Researcher: The site on this polymerase nucleotidyl transferase domain-containing protein is a helical surface where leucines, valines and aromatic rings lie beside lysines and arginines. A binder has to cover the greasy parts without stranding those charges away from water. Ours is a 72-residue minibinder.

The target sequence is MEQVVRDKKWWQLISVARLFQYLPFIDLVFGSGSLVLGRVRQESDLDVLTVARSGRLYIARFFCLLTFGLLGKRTHMDRLNEGLCFNHILTKEVFRLPEPHYEYDHLLYNNLVPIYGSEVLINEFYQVNNDWLGEVRRFEDDLRYYNEVHFLKRGVEALLSGKLGDWLEGVLMKIQLRKIKRSIVRYSNEDSIVCCNEKEVKLWFNPNSKNG

The starting binder is NEAVREFVRAFGLTEENLEELKEAIANDEAFYRAFRLFFDDGDDEIDEEDVEEFKEKMKEIVEKLMEAVEEQ

Structure prediction before any mutation:
Amino acid sequence: MEQVVRDKKWWQLISVARLFQYLPFIDLVFGSGSLVLGRVRQESDLDVLTVARSGRLYIARFFCLLTFGLLGKRTHMDRLNEGLCFNHILTKEVFRLPEPHYEYDHLLYNNLVPIYGSEVLINEFYQVNNDWLGEVRRFEDDLRYYNEVHFLKRGVEALLSGKLGDWLEGVLMKIQLRKIKRSIVRYSNEDSIVCCNEKEVKLWFNPNSKNG
Amino acid sequence: NEAVREFVRAFGLTEENLEELKEAIANDEAFYRAFRLFFDDGDDEIDEEDVEEFKEKMKEIVEKLMEAVEEQ
């Protein structure tokens, strides 16, 4: 029963992971949360740790939420309990997890599973955290890993690489931060771990529930 | 610039389909539905000011693409 649910959840995540080849400014994606910790339940979200291009976090988040919102929403009253949850998006500047490192941080970061991105960037992520991480999983031969970049993605990235992209990033950041701040007021509590700025969005409103 | 022209050619963008996109952006019902899917993580109401600001930026992007199509 548990293995069947875990296998289904992994299949769901991997089946959509190929979409990241089309999503502008998404440079790296890890499977995260209860799925990688072997604690996933049928009602669990599929948590991911996402790395966006520097200066393009909110554009990248927009494309992720739009794409997976269209794919992951159920037509019934159920929550998005089988969809991808983008509760942690960061840029290269914040690859290093700041101290203190709690037990959950050790457990999670040592069990992240690369599902999309370049080998160079994945290794850089592990390298900047090397002093506190244990042995990380080998990923290059993992069938869950995908690293292609579609020409449509390159095209949109080229279109939005300059001043037009800077302005769109500013607008999307303004809009998204208003929504995030309302969500923080509504859903956060004393145990929540939240951060939202130009380099990182972390929205862990109920971190204890992620254990399963 | 060259990257924008390559994008225009790769997607087969024409003045006609860009005008259709511009009309779709102006269609409040369709735009609000897409915007809500993007920004809605609960029962929160969408801020009208945010919607209009995003519409204006999207229109600006479409205008830049139309300029690139005309220069081909």

Modeller: Every structure and outcome here is computed, and none has experimental support. The starting binder has no reliably predicted pose. Each round is compared with the parent sequence, meaning the best design so far.

Researcher: What does E53W do, in the binder's fourth helix?

Modeller: Predicted affinity falls. A large aromatic ring replaces an acid, but neither version docks convincingly, so contacts cannot explain the difference. The parent sequence stays.

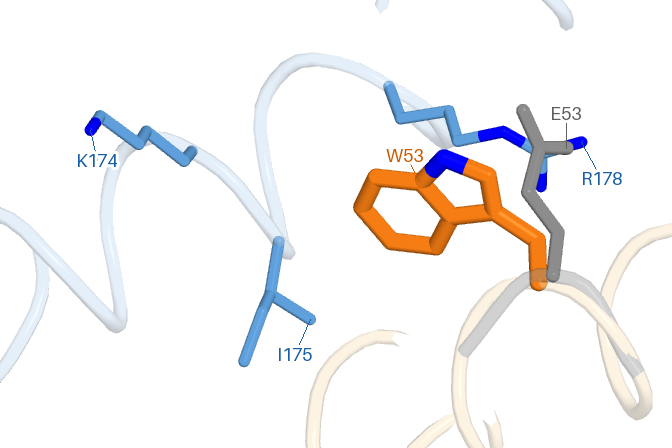
E53W near target K174, I175 and R178, with the old binder overlaid on the new pose; in close-ups the old side chain is gray, the new one orange and the target's residues blue. Throughout, dashed lines are the polar contacts of just the one model drawn; the description keeps to bonds found in a majority of the models.

Researcher: And E49V, earlier in that helix?

Modeller: Predicted affinity is lower. Valine removes a charge and is less suited to a helix, though with placement still uncertain, neither property can be blamed. It is dropped.

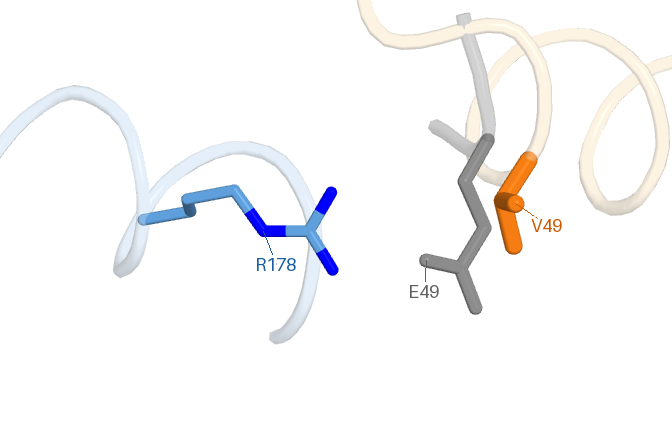
E49V with target R178.

Researcher: What about D44H, in the loop before that helix?

Modeller: It lowers predicted affinity and is discarded. Exchanging the acid for a mostly neutral ring leaves no dependable interface to interpret.

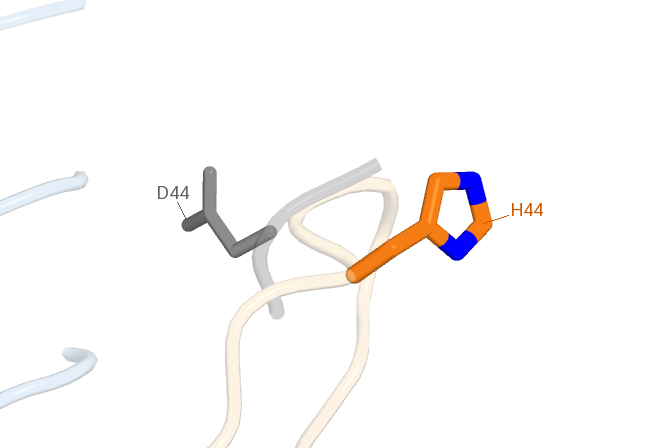
D44H with the old binder overlaid on the new pose and no target residue close enough to draw.

Researcher: Next door, E45T?

Modeller: Predicted affinity falls here too. Threonine is shorter and uncharged, and the binder's position remains unresolved. E45 stays.

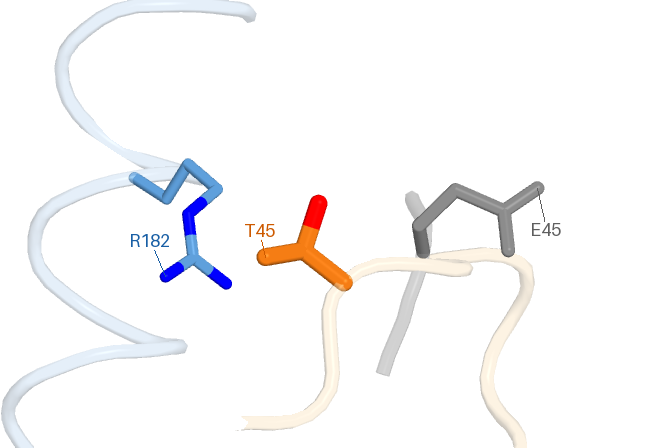
E45T with target R182.

Researcher: How do the loop mutations D40N and D47L fare together?

Modeller: The pair gives lower predicted affinity and is not kept. Two acids disappear, one for an amide and one for a hydrocarbon, but there is no trustworthy pose and no way to separate their effects.

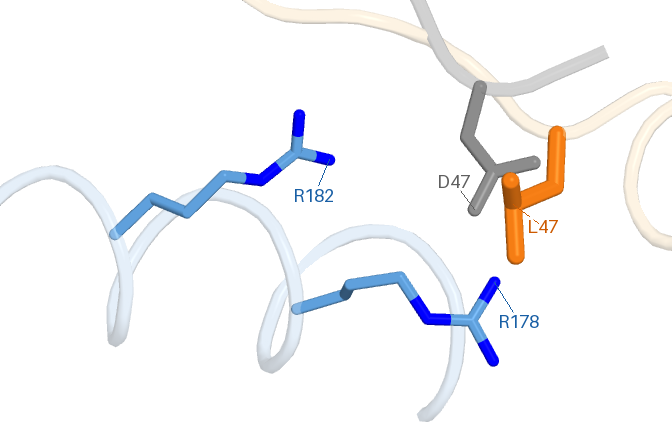
D47L with target R178 and R182.

Researcher: What if E53K reverses the charge at binder position 53?

Modeller: Predicted affinity falls, again without a settled pose, so E53 remains. Every variant so far removes negative charge, which may be unhelpful near a basic surface, but that is a tentative inference.

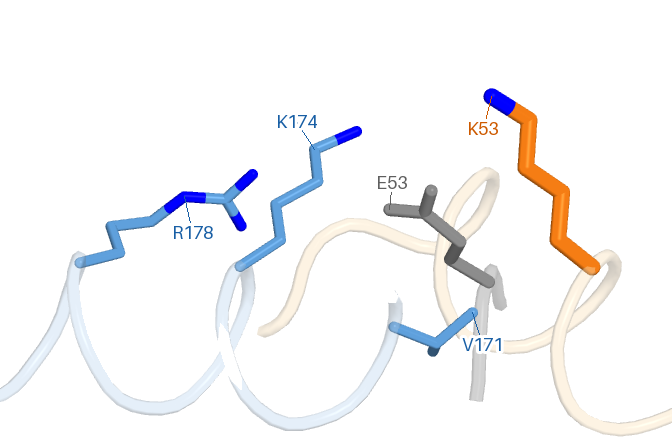
E53K with target V171, K174 and R178.

Researcher: What happens with F39W, in the binder's third helix?

Modeller: Predicted affinity rises, and a credible pose appears. W39 rests against target I175 and K179, and its backbone hydrogen-bonds to K179. The broader ring plausibly helps by covering both the isoleucine and the lysine's hydrocarbon stem. This becomes the parent sequence.

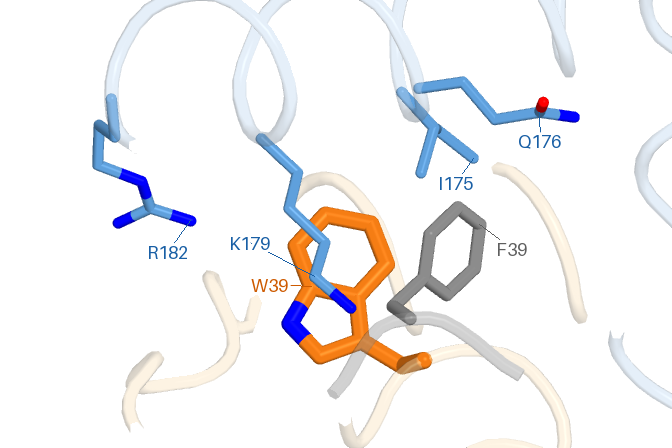
F39W with target I175, Q176, K179 and R182.

Researcher: And D47P, in the loop?

Modeller: Predicted affinity is higher, so the proline is carried forward. D47 only grazed target R178, and P47 has no persistent contact. Elsewhere, binder F54 gains packing against target L168 and V171, and binder D40 hydrogen-bonds to target H76. Salt bridges from binder D41 to target K179 and binder D43 to target R186 are lost. Proline restricts the backbone, so it may help indirectly by positioning the fourth helix.

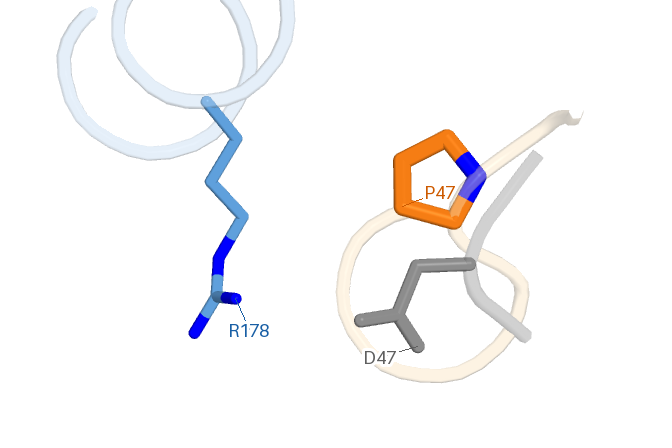
D47P with target R178.

Researcher: What does K64R do, further along the fourth helix?

Modeller: Predicted affinity falls, and K64 stays. The lysine had no lasting contact, whereas arginine reaches target L164. Binder E53 and L65 also gain packing, on target V171 and L159. However, binder D40 trades its hydrogen bond to target H76 for a backbone bond to R74, binder D44 loses its salt bridge to target K179, and binder F54 leaves target V171. The cost may lie in that rearrangement.

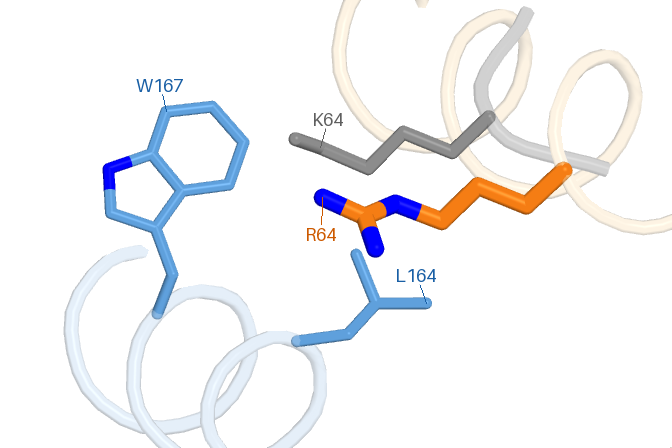
K64R with target L164 and W167.

Researcher: How about I46P, right beside the existing proline?

Modeller: It lowers predicted affinity and is set aside. Neither residue at 46 holds a steady target contact. Binder P47, E53 and I61 pick up target R182, R178 and W167, respectively, but the D40 and D44 links to target H76 and K179 go, as does binder F54's packing on target L168. Consecutive prolines may constrain the loop awkwardly.

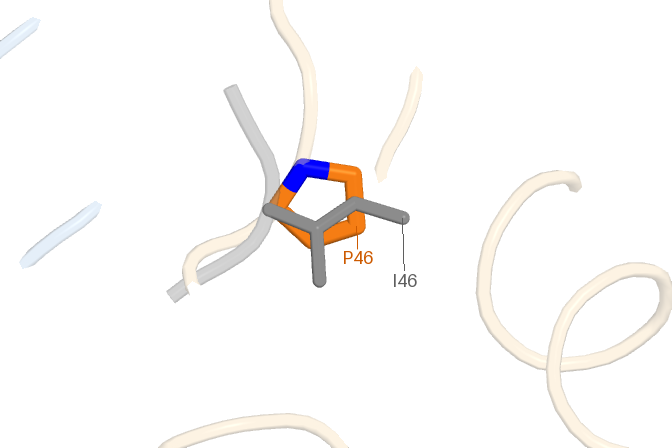
I46P, with no target residue close enough to draw.

Researcher: What comes of L37Q with E60D?

Modeller: Predicted affinity falls sharply, and the pose is no longer reliable. Binder L37 had lain against target L66 and L70, with a backbone hydrogen bond to R74, while binder E60 lay against target W167. Glutamine puts a polar amide by two leucines, and aspartate offers less hydrocarbon to a ring. Either could be responsible, and neither is kept.

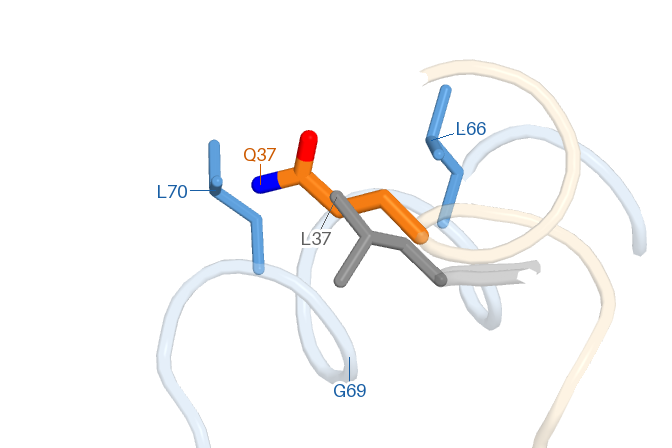
L37Q with target L66, G69 and L70, the variant overlaid on the earlier pose.

Researcher: And F11I, in the binder's first helix?

Modeller: Predicted affinity is lower, so F11 stays. Its ring covered target L152 and G155, which isoleucine fails to contact consistently. Glycine leaves room that a large ring can probably fill better. Binder V4 and F7 gain target A158 and L152, but F7 leaves target L159, and the loop's links to target H76 and K179 are lost again.

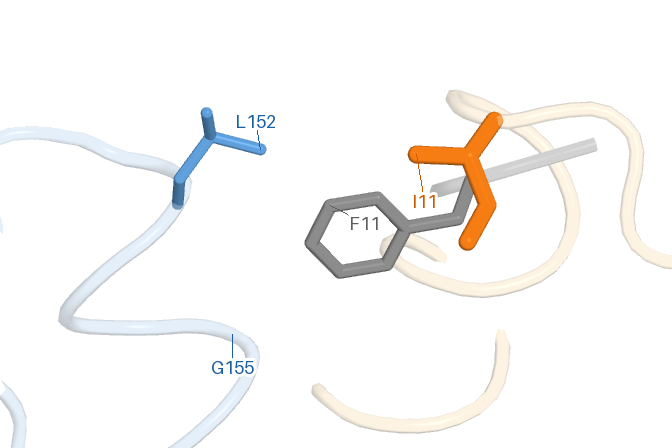
F11I with target L152 and G155.

Researcher: What about K57V, in the fourth helix?

Modeller: Predicted affinity rises substantially, making this the parent sequence. The lysine lay against target W167 and V171, while valine sits against W167 and L168. A compact, uncharged side chain probably fits this greasy patch without the cost of drawing a charge away from water. The pose also shifts: binder A3 and V4 reach target R154 and A158, and binder F7 moves from target G155 and L159 to L152. Binder F38 loses a backbone hydrogen bond to target R74.

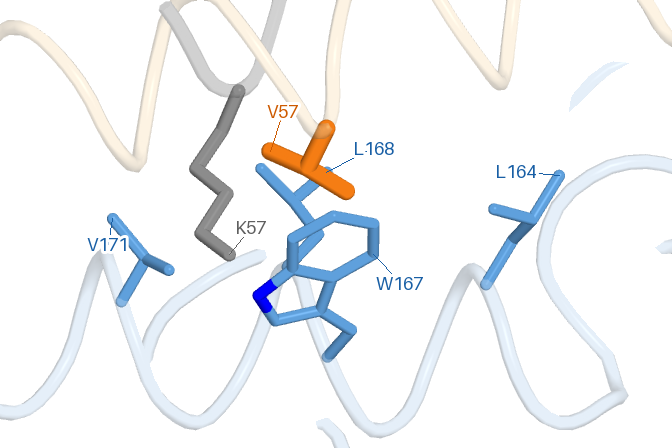
K57V with target L164, W167, L168 and V171.

Researcher: What does V4T do, near the start of the first helix?

Modeller: Predicted affinity is much lower, and V4 is retained. Valine nestled against target A158 and L159, whereas threonine only brushes L159. Binder A3 also loses target R154, and binder F35 loses target F62. The two side chains have similar shapes, so the likely trouble is a hydroxyl replacing a methyl against a nonpolar surface.

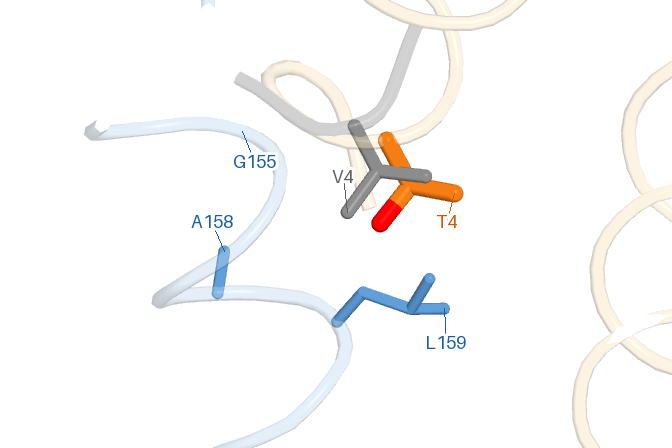
V4T with target G155, A158 and L159.

Researcher: And F38L together with W39F, which restores the original residue at 39?

Modeller: Together they raise predicted affinity, and both are carried forward. F38 had no stable contact, but L38 meets target F62 and L66. W39 lay on target I175, Q176 and K179, while F39 contacts F62, L172 and I175, a more uniformly hydrophobic set. Binder D40 gains a backbone hydrogen bond to target K179, and binder E45 pairs with K179 and leans on target R182. Binder F35, D44 and D50 lose packing on target F62, R182 and K174, respectively.

The pair may fit the hydrophobic surface better, though neither mutation can take the credit alone. Tryptophan's earlier advantage appears to depend on its surroundings.

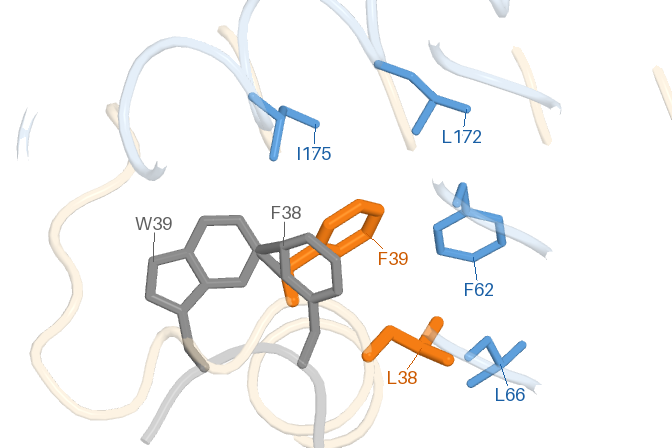
W39F and F38L with target F62, L66, L172 and I175, the old binder overlaid on the new pose.

Researcher: How does K64R behave on this parent sequence?

Modeller: Predicted affinity is essentially unchanged. K64 now touches target L159 and L164, and arginine keeps only L164. Arginine offers no predicted advantage in either background, so the lysine stays.

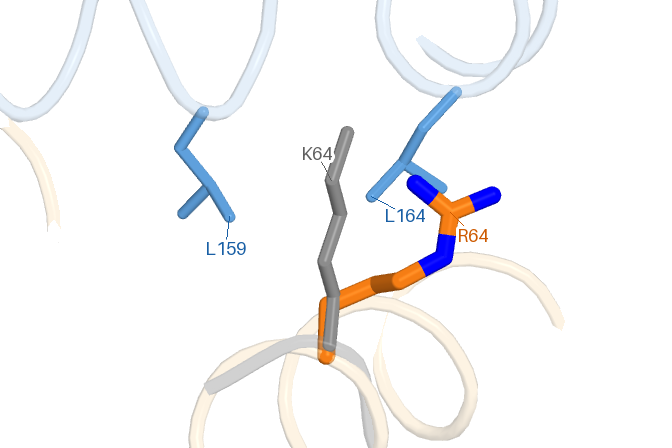
K64R with target L159 and L164.

Researcher: What about E49D with E56A, both in the fourth helix?

Modeller: Predicted affinity holds about level, and the parent sequence stands. E49 had no regular contact, and D49 just skims target K174. Alanine at 56 touches target W167, as glutamate did. Binder D50 gains packing on target I175 and a salt bridge to R178, while binder D40 and E45 lose their newly gained contacts with target K179 and R182. These exchanges may cancel out.

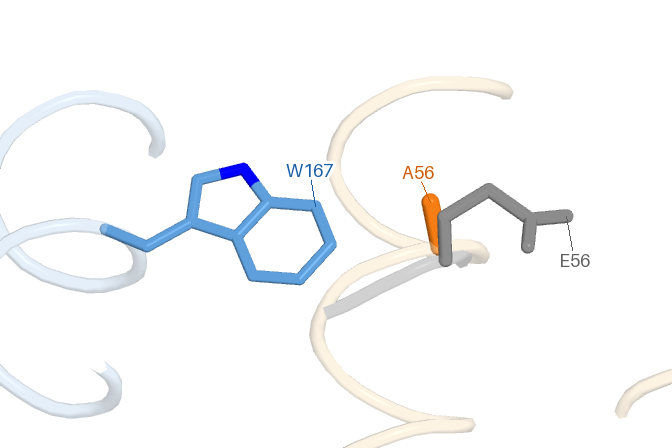
E56A with target W167.

Researcher: Which design comes out best overall?

Modeller: The one with F38L, D47P and K57V, with position 39 back to phenylalanine. Its predicted affinity is far higher than the starting binder's, and its interface is modelled with confidence.

Its sequence is NEAVREFVRAFGLTEENLEELKEAIANDEAFYRAFRLLFDDGDDEIPEEDVEEFKEVMKEIVEKLMEAVEEQ

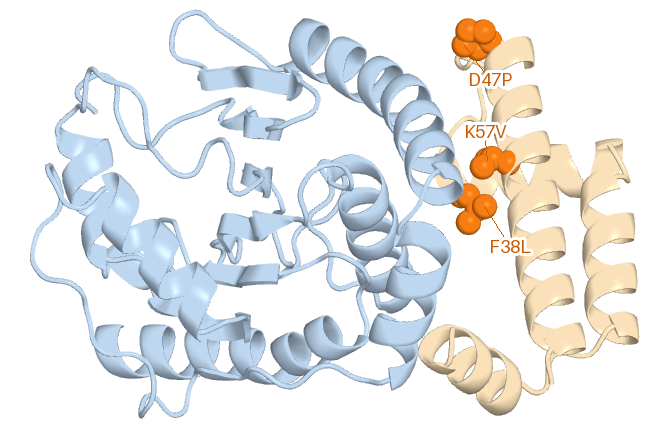
The final complex, with the target pale blue, the binder pale orange and side chains that differ from the start as orange spheres.

Researcher: So what does this target want from a binder?

Modeller: The predictions favor broad hydrophobic coverage with acids along one edge. In the binder's first helix, they favor nonpolar V4 against target A158 and L159, and aromatic F11 against target L152, with binder F7 alongside. In the third, L38 and F39 together cover target F62, L66, L172 and I175. In the fourth, compact V57 suits target W167 and L168. Binder F54, I61 and L65 extend that greasy face, though none is tested by mutation.

At the edge, binder D41, D43 and E45 form modelled salt bridges with target K179, E45 also pairs with target R182, and binder D50 and E53 pair with target K174. Proline is favored at binder position 47, possibly for the shape it gives the loop.

The predictions argue against a hydroxyl at binder position 4, a smaller branched residue at 11, lysine at 57, a second proline at 46, and L37Q combined with E60D. With less certainty, they also discourage stripping acids from the loop and the start of the fourth helix.